User: A tyrosine juts from a helix of my target, a DUF4298 domain-containing protein from Solobacterium, and meets a helical minibinder of 80 residues.

The target is: MNKDTLGYLFLTYGKILWVITMKKKTKQVQRIETMEANMNEVTAVLEETIKATKKLKRVMKKYDAVSKYYSSQDWFDDAQAHSAGKLPEDLVCGVLSEDLAYNMFGNMYQYALSQLEFVTNFLKKH

The starting binder is: DPDRAIRLLEAFLEVVEKKIGKGEEQFIPLYEKAQKALDAVKALKAAEEASGGEDPEEVYRRRQELFNSSMSSLLDLILS

Structure prediction before any mutation:
């Protein structure tokens, strides 16, 4: 073999070894990077969910007040006053609409049931 | 939709009861809240089925009270 043939074989083995080493390192590194990214995404979504749950907890007294108002004589009296044109024209009165409040109550009910289903399945697995 | 709520609460109670039986006592408060919610939803269903010949305004008010109680119990469970 001449010097050029040995040099070519040496460079070829170097490329093969580098490719094998890079494939192993890339596979292991890629697995770690994928799991790190997955963990970070789960952690971030969970953090945002916990924050949103705290916000929901804080407004529950307001939810209860609206719910009680809708089953009260006061709501009926206020709705009649609105229909009779006795309220200020610039007063925002969406709360006197049955549709808006029932949509909110219904959405809350569906949320609660969906969360109950999610938690049940989670605890069943873990 | 009391039937769906009852099915989901009974499934939850079954899972939580098994965890308590394995010694995971941290689930006891959850079991108690879920049982309270289940009782409230069953009361709502019973009120809906028993409505006949009653004053319509009283039926409406009782249904609203039972719905509100059921919702409060469910939300107390979920947000606890």
């Amino acid at each position: 073999m001449n010097k050029d043939t040995l040099g070519y074989l040496f460079l070829t083995y170097g490329k093969i070894l580098w490719v094998i080493t890079m494939k192993k390192k890339t596979k292991q590194v890629q697995r770690i990077e994928t799991m790190e990214a997955n963990m970070n995404e789960v952690t971030a979504v969970l953090e945002e969910t916990i924050k949103a749950t705290k916000k929901l907890k804080r407004v529950m007294k307001k939810y209860d007040a609206v719910s009680k108002y809708y089953s009260s004589q006061d709501w009926f009296d206020d709705a009649q006053a609105h229909s009779a044109g006795k309220l200020p024209e610039d007063l925002v009165c969406g709360v006197l609409s049955e549709d808006l409040a029932y949509n909110m109550f219904g959405n809350m009910y569906q949320y609660a049931l969906s969360q109950l289903e999610f938690v049940t399945n989670f605890l069943k697995k873990h | 939709d009391p039937d769906r709520a009852i099915r989901l609460l009974e499934a939850f109670l079954e899972v939580v009861e098994k965890k308590i039986g394995k010694g995971e006592e941290q689930f006891i408060p959850l079991y108690e809240k879920a049982q309270k919610a289940l009782d409230a939803v069953k009361a709502l269903k019973a009120a809906e089925e028993a409505s006949g010949g009653e004053d319509p305004e009283e039926v409406y008010r009782r249904r609203q009270e039972l719905f509100n109680s059921s919702m409060s119990s469910l939300l107390d469970l979920i947000l606890s």

How do they fit together?

Expert: That residue is the target's Tyr109, contacted by the binder's third helix. The binder's first helix runs along the target from Leu113 to Lys124. All structures and binding effects discussed here come from computation, not experiment. Each variant is compared with the parent, the best design up to that point.

User: What does Leu75Phe/Leu79Arg do to the binder?

Expert: It is predicted to weaken binding. The phenylalanine leaves the target's Met60 and Met108 for Lys57 and Ala112. Leu79 loses its nonpolar contacts and backbone hydrogen bond, and the arginine puts a positive charge near the target's Lys57. Repulsion may contribute, though either mutation could be responsible.

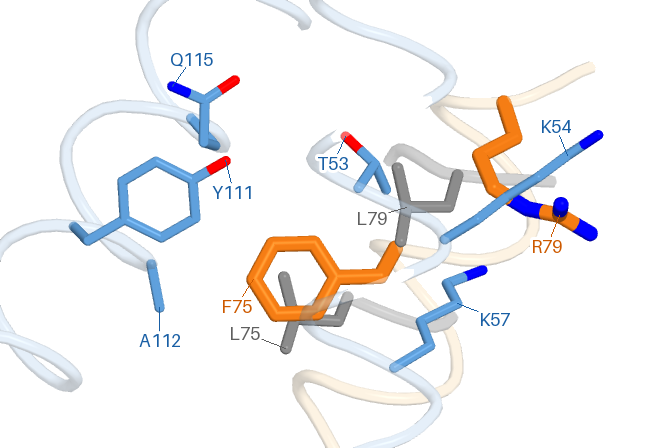
Leu75Phe/Leu79Arg near the target's Lys57 and Ala112, with old side chains gray, new ones orange and target residues blue. Throughout, dashed lines are the polar contacts of just the one model drawn; the discussion ignores those that don't recur across predictions.

User: How about Pro2Leu/Phe67Leu/Leu75Pro?

Expert: Predicted affinity is lower. Position 2 only grazes the target either way. Leu67 loses the phenylalanine's contact with the target's Tyr109, while Pro75 keeps Met108 but loses Met60. Proline may also distort the third helix, and new contacts elsewhere apparently do not compensate.

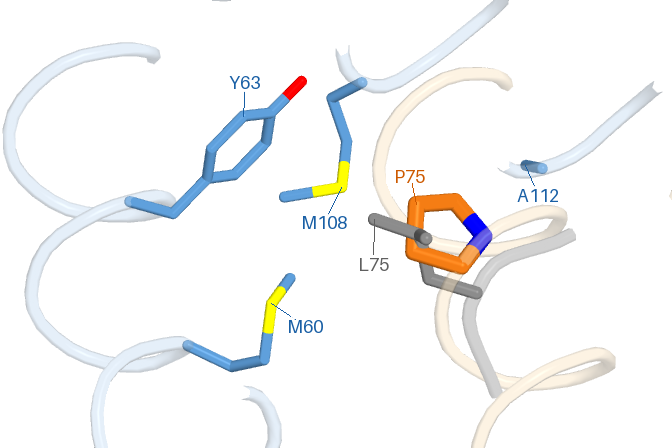
Leu75Pro with the target's Met60, Tyr63, Met108 and Ala112.

User: And Ile78Ala alone?

Expert: It is computed to be unfavorable. Ile78, near the end of the third helix, rests against the target's Gln115 and Leu116, whereas alanine touches only Ala112. A methyl group is probably too small to fill that space.

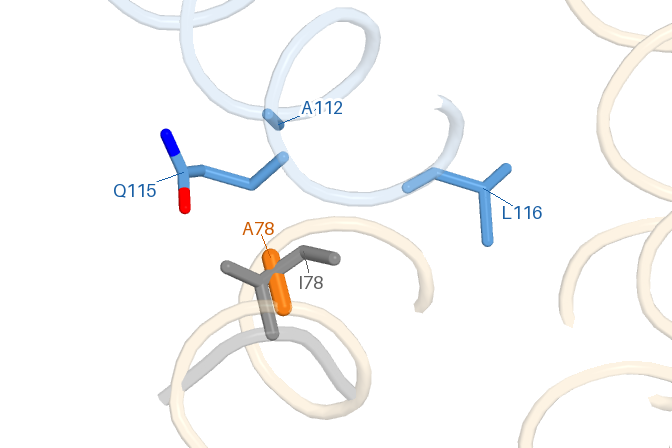
Ile78Ala beside the target's Ala112, Gln115 and Leu116.

User: What about Arg4Val/Phe12Gln, in the first helix?

Expert: Predicted affinity is about the same, so the parent stays. Valine gives up Arg4's hydrogen bond to the target's Gln110 and salt bridge with Glu117. Gln12 keeps the phenylalanine's contacts with the target's Leu116 and Thr120, adding a hydrogen bond to the latter. Both changes may be mild, or they may cancel.

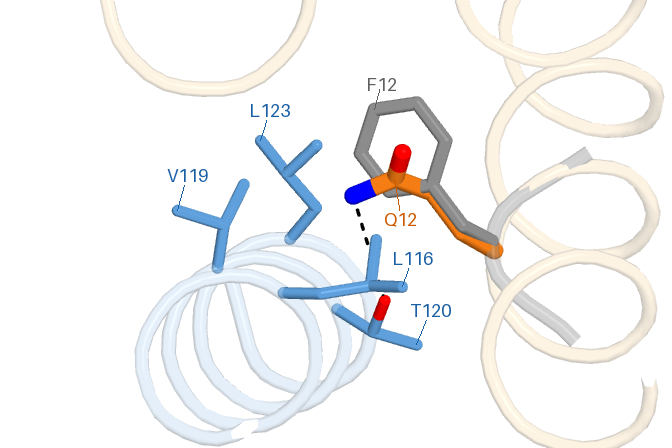
Phe12Gln near the target's Leu116, Val119, Thr120 and Leu123.

User: What happens with Asp1Thr/Val15Arg?

Expert: The pair is predicted to diminish binding sharply. Asp1 only brushes the target's Tyr109, while Val15 sits against Leu123 and Lys124. A long, positive arginine may fit poorly there, but the variant cannot be placed reliably on the target, so that remains a guess.

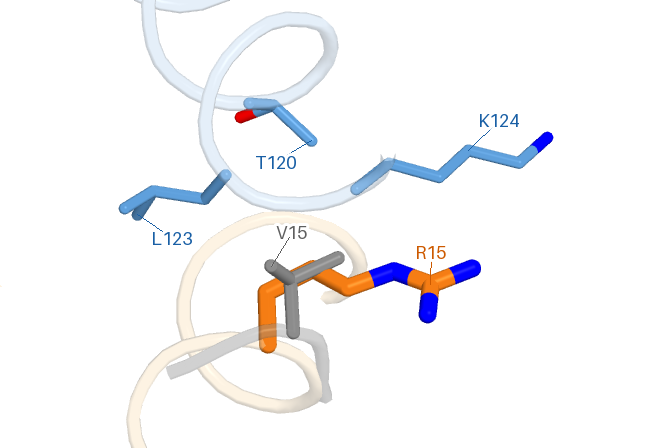
Val15Arg with the target's Thr120, Leu123 and Lys124.

User: Does Glu65Arg matter?

Expert: Binding is predicted to be essentially unchanged, and the mutation is not kept. Neither side chain at this third-helix position holds a contact with the target. Nearby, the binder's Arg61 and Phe67 gain contacts, without evident benefit.

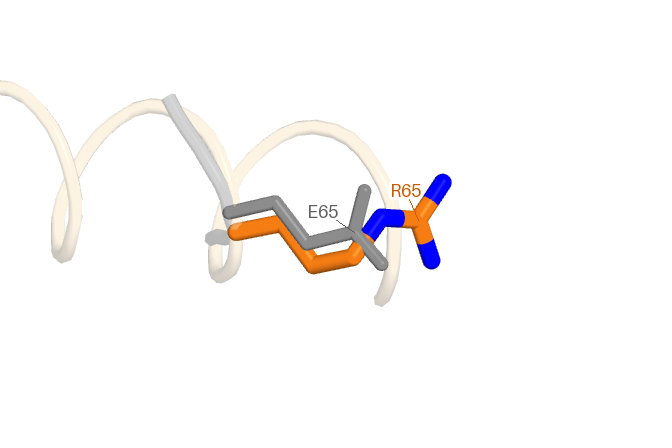
Glu65Arg, with no target residue close enough to draw.

User: And Lys42Arg?

Expert: It is computed to be neutral, leaving the parent in place. This second-helix position keeps its charge and makes no lasting target contact with either residue.

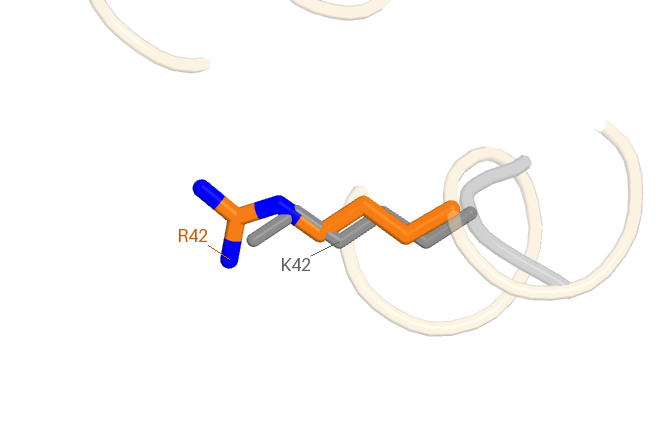
Lys42Arg, with no target residue within drawing range.

User: What does Tyr60Lys/Gln64Arg/Ser73Ala do?

Expert: It is predicted to strengthen binding and becomes the parent. In the third helix, Lys60 trades the tyrosine's hydrogen bond to the target's Tyr102 for contact with Phe76 and a salt bridge with Glu98. Where Gln64 has no stable partner, Arg64 lies against the target's Tyr70, Ser71, Trp75 and Phe76, hydrogen bonds to the Tyr70 backbone and also pairs with Glu98. The binder's Glu57 now reaches Phe76 too, while position 73 remains out of contact.

Long, positive side chains suit aromatic rings beside an acid, which plausibly explains the gain, although the mutations are not separated.

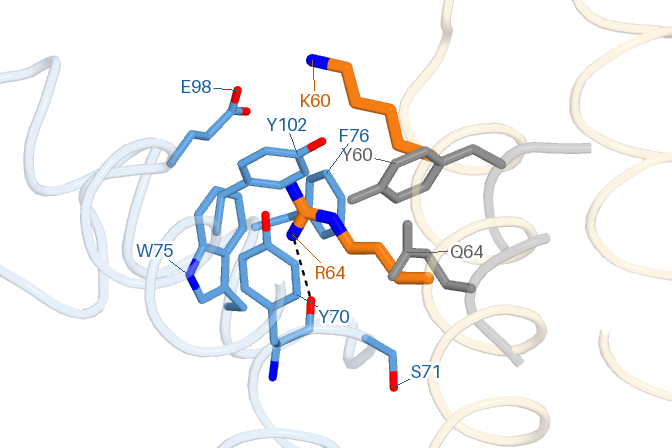
Gln64Arg and Tyr60Lys among the target's Tyr70, Ser71, Trp75, Phe76, Glu98 and Tyr102.

User: How does Asp1Ser/Leu30Tyr fare?

Expert: Predicted affinity is higher, and both mutations carry forward. At the binder's N-terminus, serine keeps the backbone hydrogen bond that Asp1 makes to the target's Tyr109 in the parent. Position 30, in the second helix, has no steady target contact before or after. The contacts do not explain this gain.

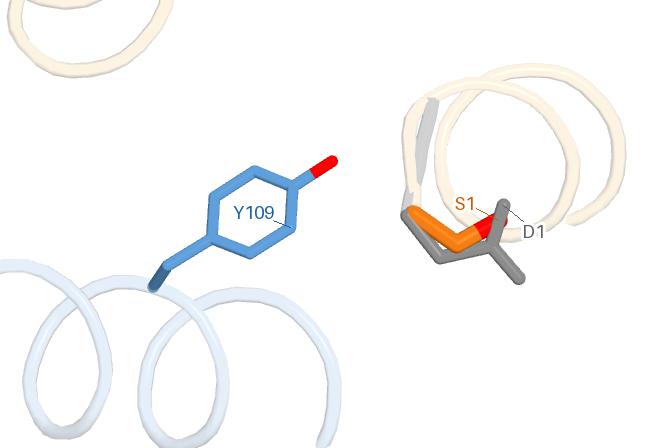
Asp1Ser next to the target's Tyr109.

User: What about Leu75Ile/Leu79Lys?

Expert: This variant is computed to be strongly unfavorable. Ile75 keeps the target's Met108 and adds Met60. Lys79 retains contact with the target's Lys57 and Met60 but loses Leu56, and the binder's Glu57 and Lys60 come away from Phe76. A charge replacing leucine on a largely nonpolar patch is a plausible cause, though isoleucine may share the blame.

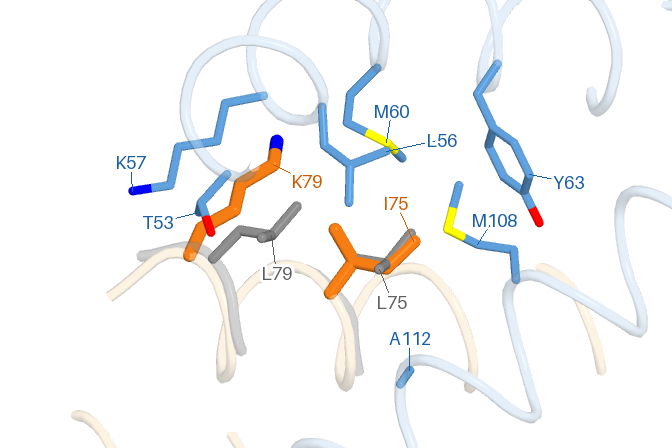
Leu75Ile/Leu79Lys with the target's Leu56, Lys57, Met60 and Met108.

User: And Ala5Asp/Phe67Val/Ile78Phe?

Expert: Predicted affinity is much lower. Asp5 adds a hydrogen bond to the target's Tyr109, but brings a charge against Leu113. Val67 loses the phenylalanine's contacts with the target's Phe105 and Tyr109, and Phe78 exchanges Leu116 for Ala112. The lost nonpolar packing probably outweighs the new bond, with no single mutation clearly responsible.

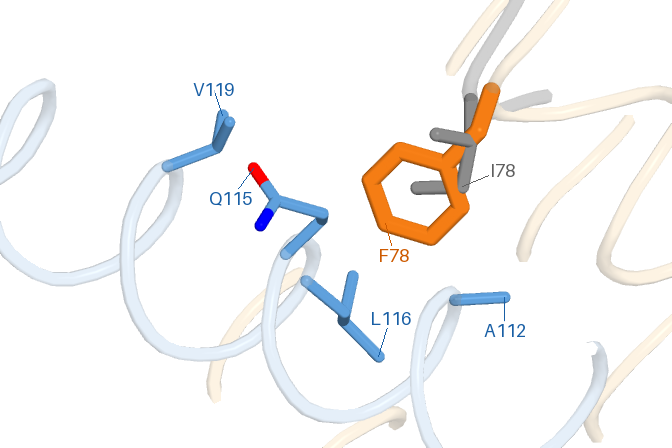
Ile78Phe near the target's Ala112, Gln115, Leu116 and Val119.

User: What does Ser70Met do?

Expert: It is predicted to boost binding, giving a new parent. Ser70, in the third helix, has no regular partner, whereas methionine reaches the target's Tyr109. Its flexible, sulfur-containing chain suits an aromatic ring, and this apparently outweighs the binder's Leu74 losing touch with the target's Leu113.

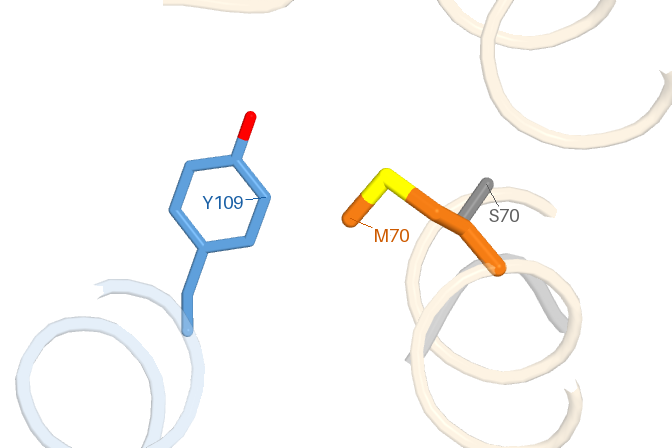
Ser70Met beside the target's Tyr109.

User: What about Leu79Lys by itself?

Expert: It is predicted to weaken binding greatly. Leu79 rests on the target's Leu56 and Met60, with a backbone hydrogen bond to Lys57. Lysine maintains none of this, and the binder's neighboring Ile78 loses the target's Leu116. Together with the earlier lysine and arginine variants, this suggests that the patch favors a nonpolar side chain over a positive one.

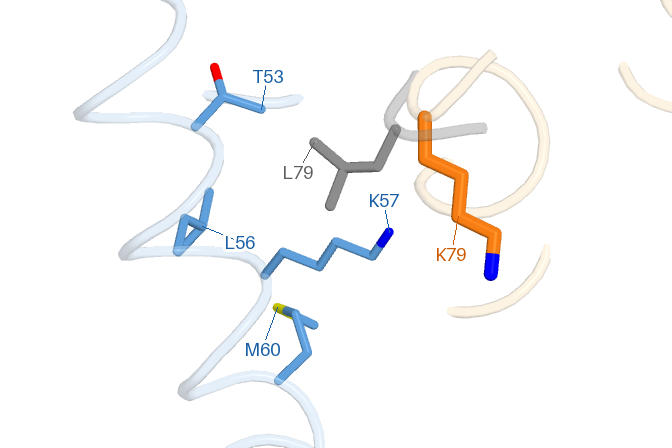
Leu79Lys with the target's Thr53, Leu56, Lys57 and Met60.

User: How does Phe27Leu/Ile78Tyr compare?

Expert: A large drop in affinity is predicted. Leu27, in the second helix, loses the phenylalanine's contact with the target's Leu123. Tyr78 hydrogen bonds to the target's Tyr111 and keeps Gln115, but leaves Leu116. Alanine and phenylalanine at 78 also lose that leucine, so isoleucine's shape seems to matter, though position 27 may contribute here.

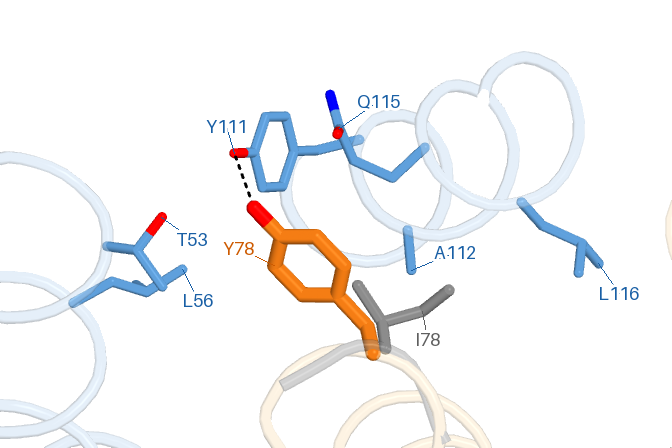
Ile78Tyr near the target's Tyr111, Ala112, Gln115 and Leu116.

User: And Ala11Gln/Lys19Gln/Arg64Gln?

Expert: The combination is predicted to diminish binding. Position 11 stays at the fringe, and Gln19 loses the lysine's hydrogen bond to the backbone of the target's Leu123. Gln64 keeps only the target's Ser71, giving up the aromatic contacts, the hydrogen bond to Tyr70 and the Glu98 salt bridge. That fits an important role for Arg64 without isolating it.

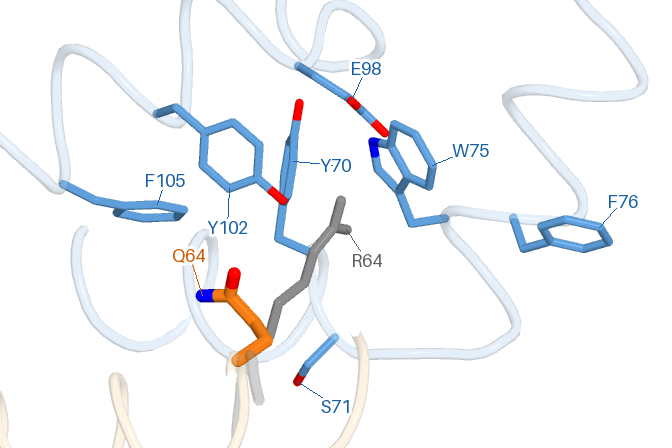
Arg64Gln with the target's Tyr70, Ser71, Trp75, Phe76 and Glu98.

User: What about Arg4Lys?

Expert: Predicted affinity hardly moves, so arginine stays. Lysine still touches the target's Leu113 but loses the bonds to Gln110 and Glu117. As the valine variant also suggests, those links seem to add little, perhaps because water competes for them.

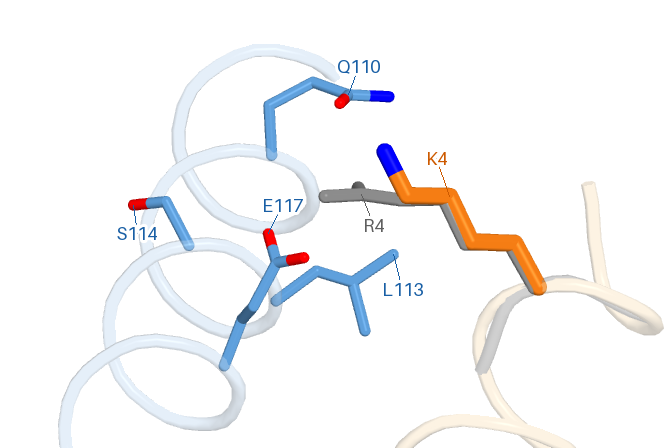
Arg4Lys near the target's Gln110, Leu113, Ser114 and Glu117.

User: And Glu65Arg on the current parent?

Expert: It is again computed to be neutral and is not kept. Both side chains merely skim the target's Ser71, probably too lightly for their charge to matter.

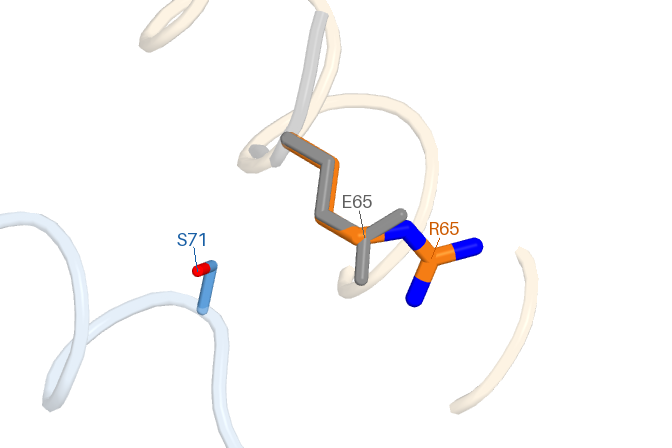
Glu65Arg beside the target's Ser71.

User: Which design is best overall, and what does this target want?

Expert: The best carries Asp1Ser/Leu30Tyr/Tyr60Lys/Gln64Arg/Ser70Met/Ser73Ala. Its predicted affinity is far higher than the starting binder's, and its interface is modelled with confidence.

Its sequence is: SPDRAIRLLEAFLEVVEKKIGKGEEQFIPYYEKAQKALDAVKALKAAEEASGGEDPEEVKRRRRELFNSMMSALLDLILS

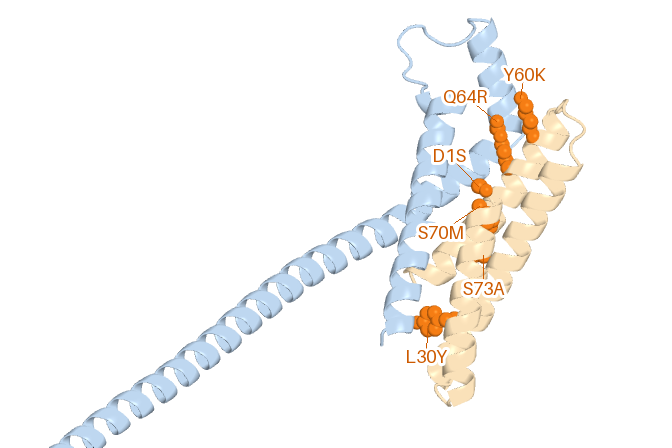
The final complex, with the target pale blue, the binder pale orange and side chains that differ from the start as orange spheres.

The predictions favor a third helix that is nonpolar toward its end: the binder's Phe67, Met70, Met71 and Leu74 around the target's Tyr109, Leu75 on Met108, Ile78 on Leu116, and Leu79 on Leu56 and Met60. Earlier in that helix, they favor long, positive side chains at 60 and 64, facing the target's Glu98 and the aromatic cluster around Trp75 and Phe76.

The binder's Leu8, Leu9, Phe12, Val15, Lys19 and Phe27 cover the target from Leu113 to Lys124, though none is tested alone and a variant with glutamine at 12 is tolerated. Binder positions 4, 42 and 65 appear forgiving.

The clearest things to avoid are a positive charge at 79 and shrinking 78 to alanine. With less certainty, since they come in combinations, the predictions also disfavor aromatic rings at 78, smaller residues at 67, proline at 75 and arginine at 15.